# A nanobody against a Tyr recombinase domain-containing protein

The target is a Tyr recombinase domain-containing protein from Bacteroidota.

Target sequence: MNIELIHRPKRYNPLPQVLSACEVTQIINVLENIKHKCMLSLIYSAGLRRSELLHMKIKDIDSQRMQLRILHSKGRKDRITPLSETALKLLRQYYLKYKPKDYLFEGQQGEQYSERSLALVLKNACLKAGIKKKVNLHMLRHSYATHLLEGGTDLRYIQELLGHKSSRTTEIYTHVSQKAINKIISPLDKLSIKIKGNEKI

Starting nanobody, numbered sequentially along the chain: QLQLVESGGGLVQAGGSLRLSCTASGSPLIMGWFRQGPGKEREFVAYISGVSGITYYADSVKGRFTISRDNAKNTLYLQMNSLKSEDTAVYYCAAYGMEGDDWYEVWGKGTRVTVSS

Predicted complex (target, then binder):
Amino acid sequence: MNIELIHRPKRYNPLPQVLSACEVTQIINVLENIKHKCMLSLIYSAGLRRSELLHMKIKDIDSQRMQLRILHSKGRKDRITPLSETALKLLRQYYLKYKPKDYLFEGQQGEQYSERSLALVLKNACLKAGIKKKVNLHMLRHSYATHLLEGGTDLRYIQELLGHKSSRTTEIYTHVSQKAINKIISPLDKLSIKIKGNEKI
Amino acid sequence: QLQLVESGGGLVQAGGSLRLSCTASGSPLIMGWFRQGPGKEREFVAYISGVSGITYYADSVKGRFTISRDNAKNTLYLQMNSLKSEDTAVYYCAAYGMEGDDWYEVWGKGTRVTVSS
């Protein structure tokens, strides 16, 4: 009984768990439903919060400028991030099949896709991919941030890409340009994501 | 709340070396160093990932400065070699991570480095 560390009080916070690029690839690639694949891919590609994904509208996708507009709930700032090339390819297949009208991702009656359903998508994808660790949507967002930084993205841009906490501002970085942000490559574009070009409509 | 305490600043001759330390009260995902020279904006120096140990440096310090991290001690180091007068600044430790959905950014109070010619 005393060989376990469960009887010792925790003295410090452990590092947040993140997914490897391989694990993200496995999770996305086991999804056959194009709606589900797009949702998880888009979260990872741009570091979206759950609410940001679920509130996203078709008009928020700008394929001409390769930009994604992310609208925030009260207390956080809107932001514009690069649109992943891989995400756009998946979104085009999704649009051809589902033809959403207003929300990018609809529930059965055209309403906003539910939080519970999205959580189940991730849970089932992890199970099918054989991922043993506990995975939640925050981990996809953590993995986005980690993979960008480890790929050499300037730390100053990460705050803009992830969105600022409403009660905090970084006065030193007020001059981070949108032009520089637009050149940042999504970590999704570095993965070998299966894109089904032969799906029958 | 995560707290950061820097040390190791001081006066040093040009061409000399100095080692800065920063002790964190927890284990943030990313730690780094920034500096603010007299009359200048705070600028990036270096960072290190606590997950992989991957490092990144500003061009102005590459080859002269080395960032490292002892995760067991929650301590960040900056070894500064071949110091120049332009390296004179207050050096700030910074830590980054996610708390729920929010990216946090925490700063130390800074430690002064003066490089004399």

All structures and changes in binding described here are computed predictions, not measurements.

## The target's loops and the helix around H142

The first mutant combines S27->Y in the binder's CDR1 loop, I54->L in CDR2 and D101->G in CDR3. On the target, S27 hydrogen-bonds to the N13 backbone and touches L15, while I54 rests against E150. Binder D101 contacts target R49 and H138, hydrogen-bonding to the latter. This form of the binder is predicted to grip the target less tightly, so the starting design remains the baseline.

Y27 lies against target P14 and P16, and L54 still meets target E150. G101 keeps the backbone hydrogen bonds to target R49 and R141 but has no side chain to reach H138. Lost hydrogen bonding is a plausible cause, though no single substitution can be blamed.

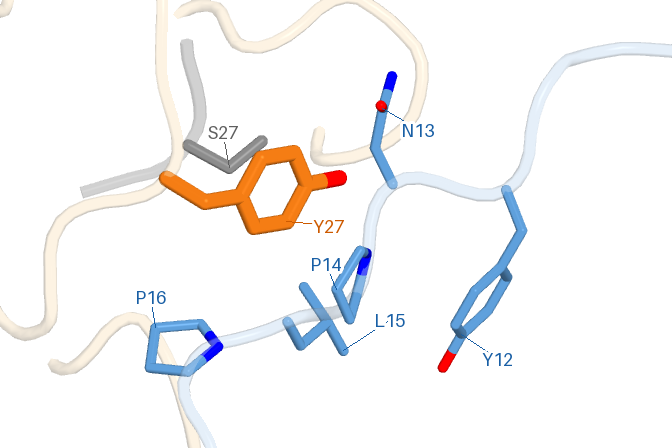
S27->Y beside target Y12 through P16, with the old side chain gray, the new one orange and target residues blue. These views use one predicted model apiece and draw its polar contacts as dashes; a bond that most other predictions lack is treated as absent in the text.

E105->M replaces a CDR3 glutamate that hydrogen-bonds to target Q159. With this substitution, the modelled complex seems about as tightly bound, and the baseline stands. The methionine touches target L155 and makes a backbone hydrogen bond to target E171, so the new contacts may simply offset the lost one.

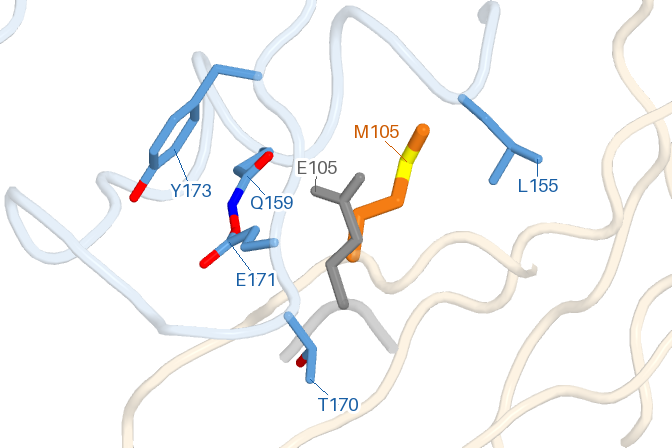
E105->M with target L155, Q159, T170, E171 and Y173.

M98->L changes the CDR3 residue lying against R141 and H142 in a target helix. This mutant's predicted binding parallels the baseline, and it is not kept. Leucine reaches the same residues, which suggests that one medium-sized hydrophobic side chain can stand in for another here.

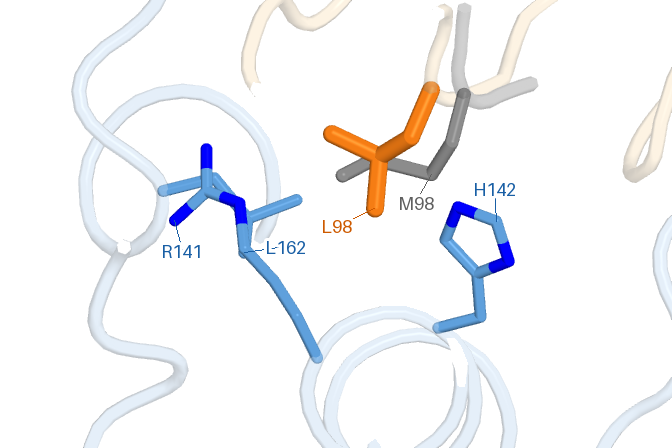
M98->L with target R141, H142 and L162.

S27->L removes the binder hydroxyl near the target's N13 backbone and L15. Its effect on binding is predicted to be neutral, and serine stays. Leucine only grazes target N13, P14 and L15, so the serine's hydrogen bond appears to be dispensable.

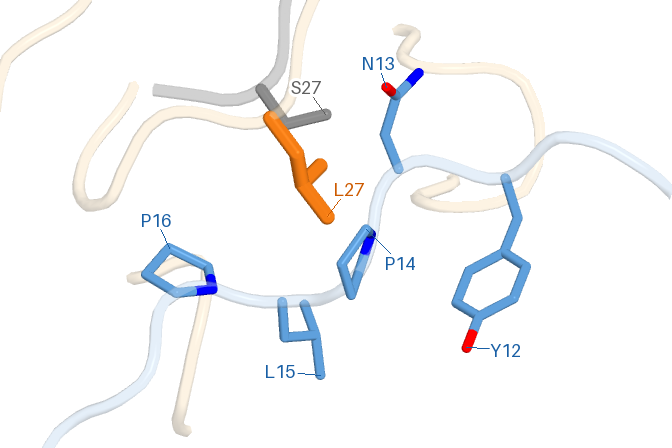
S27->L beside target Y12 through P16.

S27->Y returns together with Y56->Q, at the edge of CDR2, and E105->Q. In the baseline, S27 meets target N13 and L15, Y56 covers target G152, and E105 hydrogen-bonds to target Q159. Under these substitutions, predicted affinity holds steady, and none is carried forward.

Y27 touches target N13 and P16, Q56 still meets target G152, and Q105 leans on target E171. Since tyrosine at 27 is tolerated in this combination, the first mutant's loss more likely involves I54->L or D101->G.

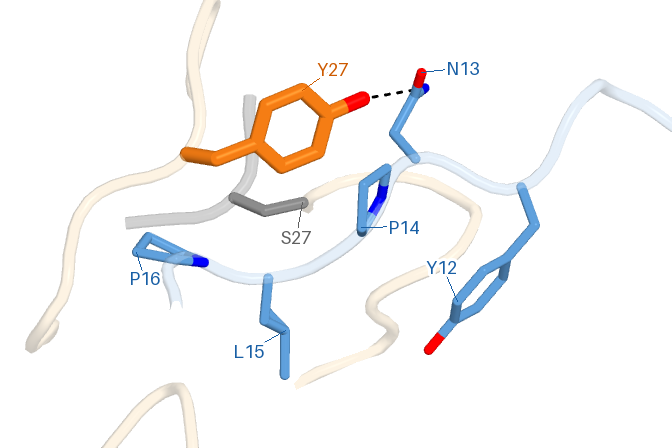
S27->Y with target Y12, N13, P14, L15 and P16.

M98->F puts an aromatic ring where the binder's methionine meets target R141 and H142. The M98->F form is predicted to grip the target more tightly and becomes the baseline. Phenylalanine keeps those contacts and extends to target A145 and L162. Its broad, rigid ring probably fills a nonpolar recess that methionine and leucine leave partly empty.

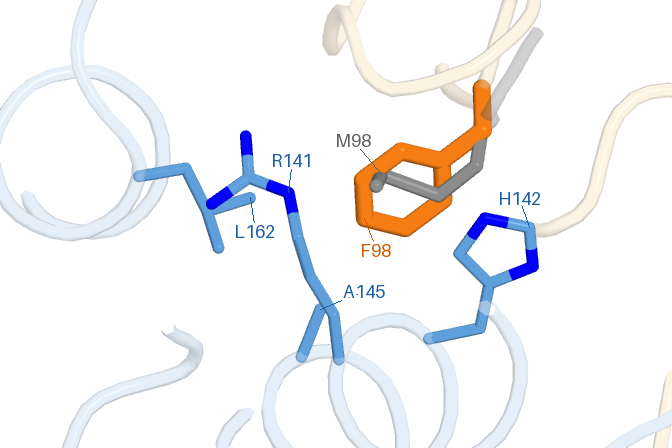
M98->F with target R141, H142, A145 and L162.

G97->Y changes the neighboring CDR3 residue, a glycine with no lasting contact with the target. With G97->Y, the modelled complex seems more tightly bound, and the substitution joins the baseline.

The tyrosine makes no consistent contact either, so its own interactions do not explain the gain. Elsewhere, binder S27 now touches target P14, and binder S52 adds a backbone hydrogen bond to target E150. Replacing a flexible glycine may steady CDR3 and help the other loops settle.

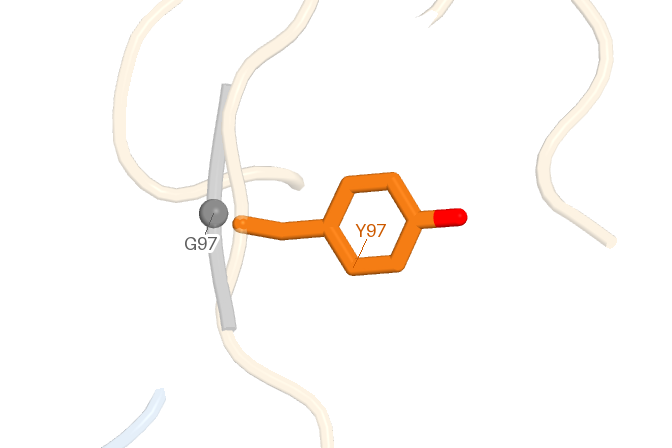
G97->Y, with no target residue close enough to be drawn.

## CDR2 and the surface around target E150

The next mutant combines Y47->F in the framework with V51->L and S52->T in CDR2. Y47 hydrogen-bonds to the backbone of target L149 and T153 and touches target L149 and L155. V51 sits against target V18 and T146, and S52 hydrogen-bonds to target E150. In predicted binding, this mutant underperforms the baseline and is set aside.

Lacking a hydroxyl, F47 retains only its contact with target L149. L51 meets target L15 and V18, while T52 keeps the side-chain hydrogen bond to target E150 but loses the backbone one. Either the lost polar contacts or the added bulk could be responsible.

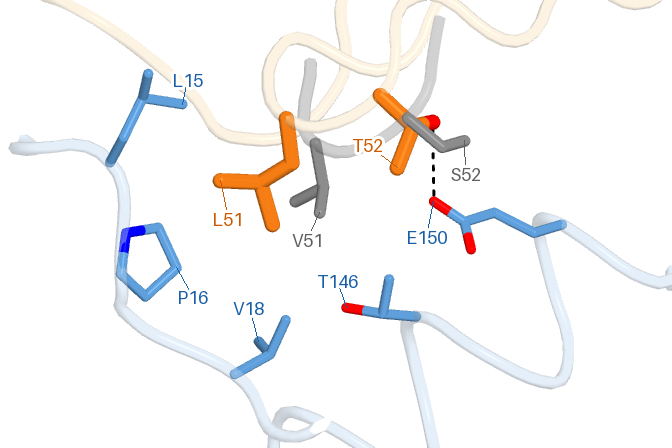
V51->L and S52->T with target L15, P16, V18, T146 and E150.

S27->G, S52->F and E105->D alter all three binder loops. S27 shares a backbone hydrogen bond with target N13 and touches P14 and L15. S52 hydrogen-bonds to target E150, and E105 lies near the like charge of target E171. The predicted effect on binding is strongly unfavorable, and the baseline is unchanged.

The binder shifts on the target. F52 spreads over target V18, T146 and E150 without the serine's hydrogen bonds, while G27 and D105 make only glancing contact. A bulky ring in a small polar site may drive the shift, but its effect is not isolated.

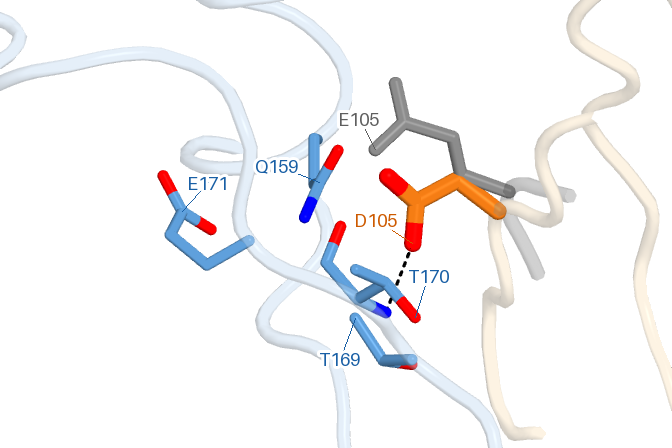
E105->D with target Q159, T169, T170 and E171.

I54->Y enlarges a CDR2 side chain that rests against target E150. Under I54->Y, predicted affinity goes down, and isoleucine is retained.

The tyrosine keeps that contact and adds a hydrogen bond to the target's E150 backbone. However, binder S49 loses its hydrogen bond to that glutamate, binder S52 loses its backbone bond to it, and binder V51 parts from target T146. The ring seems to disturb more among its neighbors than it contributes itself.

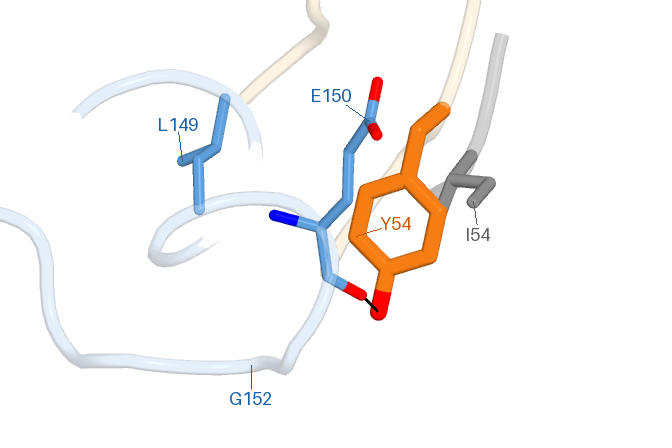
I54->Y with target L149, E150 and G152.

## The nonpolar face from target P16 to L162

L29->F in CDR1 is combined with Y96->W and W103->F in CDR3. L29 touches target P16, Y96 touches target L155, and W103 lies across target L149, I158, Q159 and L162. This form of the binder is predicted to grip the target more tightly, and all three substitutions enter the baseline.

F29 bridges target P16 and the helical residues A145 and T146, while W96 stays on target L155. The smaller F103 gives up target L149 and I158 but gains a backbone hydrogen bond with target K165. Binder Y47 also moves its hydrogen bonding to the backbone of target L155. Redistributing aromatic bulk probably improves the overall fit, though the credit belongs to the set as a whole.

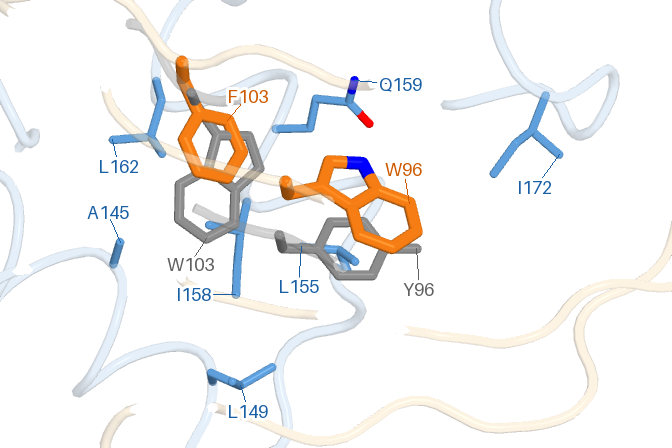
W103->F and Y96->W with target A145, L149, L155, I158, Q159, L162 and I172.

E99->D shortens an acidic CDR3 residue that only brushes target N13. With E99->D, the modelled complex seems about as tightly bound, and glutamate stays. Aspartate makes the same faint contact, consistent with a peripheral position where side-chain length matters little.

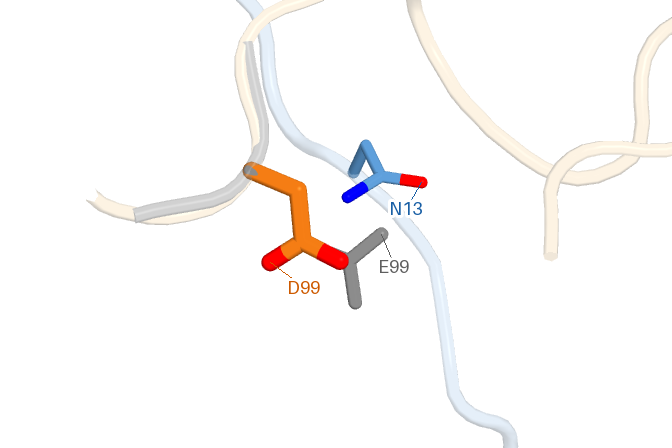
E99->D near target N13.

F98->Y adds a hydroxyl to the binder ring that now sits among target P16, H142 and L162. This mutant's predicted binding falls short of the baseline, so phenylalanine remains.

Tyrosine touches the same residues, and binder Y56 loses its contact with target G152. These contacts offer little explanation. One possibility is that the hydroxyl must shed water to enter a largely nonpolar site, where it finds no hydrogen-bond partner.

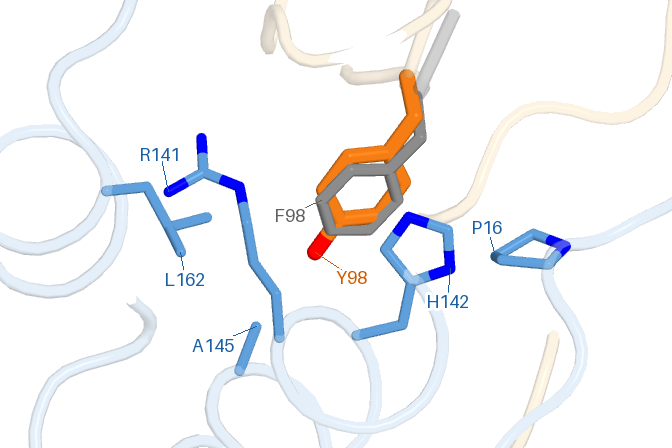
F98->Y with target P16, R141, H142, A145 and L162.

F98->Q exchanges the same ring, against target P16, H142 and L162, for a flexible polar amide. The computed effect on binding is strongly unfavorable, and the substitution is dropped.

The mutant cannot be placed reliably on the target, so its contacts are unknown. Across the substitutions at 98, the site appears to reward both size and nonpolar character: methionine and leucine are comparable, phenylalanine does better, and tyrosine and especially glutamine fall behind phenylalanine.

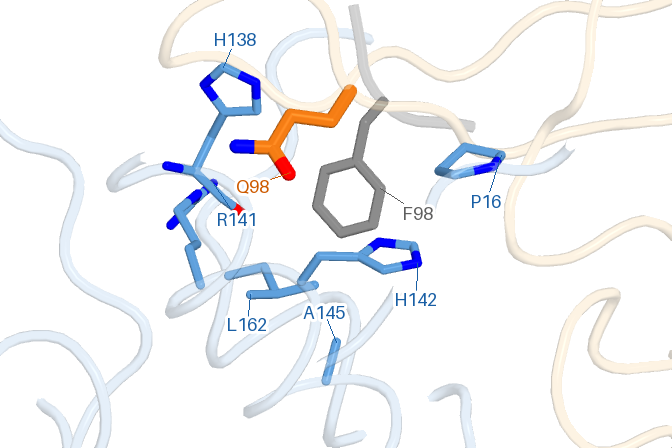
F98->Q with target P16, H138, R141, H142, A145 and L162.

V51->A trims the CDR2 valine that now nestles against target P16 and V18. Under V51->A, predicted affinity goes down sharply, and valine is kept.

Alanine makes no persistent contact, and binder S52, I54 and Y56 lose their contacts with target E150, L149 and G152, respectively. The branched valine likely acts as a small hydrophobic anchor that holds the rest of CDR2 against the target.

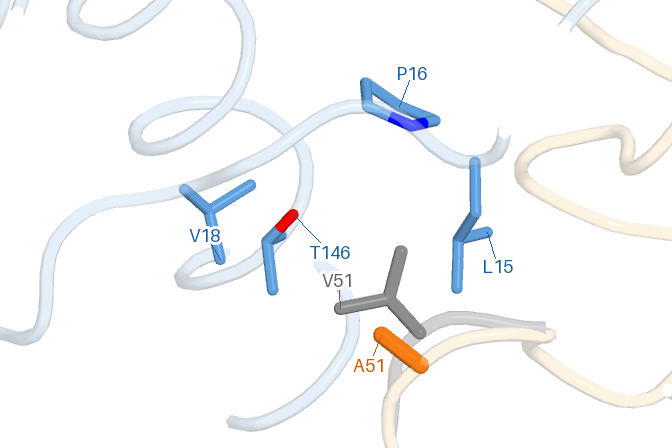
V51->A with target L15, P16, V18 and T146.

Another mutant combines S52->R, Y56->F and F103->N. S52 touches target E150, and Y56 covers target L149 and G152 while hydrogen-bonding to the L149 backbone. F103 meets target Q159 and L162 and pairs with the backbone of target K165. This form is predicted to grip the target far less tightly, and the baseline stands.

Despite its positive charge, R52 forms no stable contact with target E150 or its neighbors. F56 touches target L149 and E150 without the hydrogen bond. N103 hydrogen-bonds to target R141 and still meets L162, but loses Q159 and K165. Binder L2 and S27 also lose contacts with target N13 and L15, suggesting a broad loosening that cannot be assigned to one substitution.

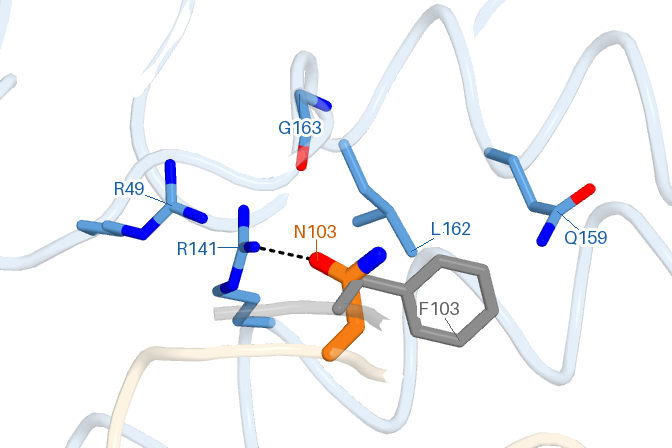
F103->N with target R49, R141, Q159, L162 and G163.

## The whole interface

The best design carries L29->F, Y96->W, G97->Y, M98->F and W103->F. It is predicted to bind far better than the starting nanobody, and its interface is modelled with confidence.

Final sequence: QLQLVESGGGLVQAGGSLRLSCTASGSPFIMGWFRQGPGKEREFVAYISGVSGITYYADSVKGRFTISRDNAKNTLYLQMNSLKSEDTAVYYCAAWYFEGDDFYEVWGKGTRVTVSS

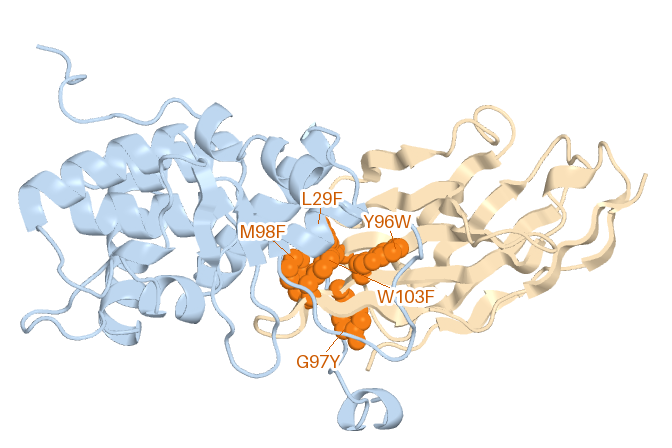
The final complex, with the target pale blue, the binder pale orange and side chains that differ from the start shown as orange spheres.

The predictions favor a binder that covers the target's nonpolar face with well-fitted aromatic rings. The clearest case is phenylalanine at binder position 98, against target P16, H142 and L162. Binder F29, W96 and F103 are favored as a group. Tyrosine is preferred to glycine at 97, perhaps indirectly, although it touches target N13 in the final model.

In and around CDR2, the predictions favor valine at 51 against target P16 and V18, and isoleucine at 54 against target L149. Combined substitutions give weaker support for a small serine at 52 and for tyrosines at 47 and 56 that hydrogen-bond to the target backbone. The target's basic patch is met by acidic residues: binder D101 engages target R49, H138 and R141, and binder D102, which is never varied, forms salt bridges with target R49, R76 and K165.

Binder positions 27, 99 and 105 tolerate the single substitutions tried, without predicted gain. The changes to avoid are polar groups at 98, a smaller side chain at 51, tyrosine at 54 and, less certainly, bulky residues at 52.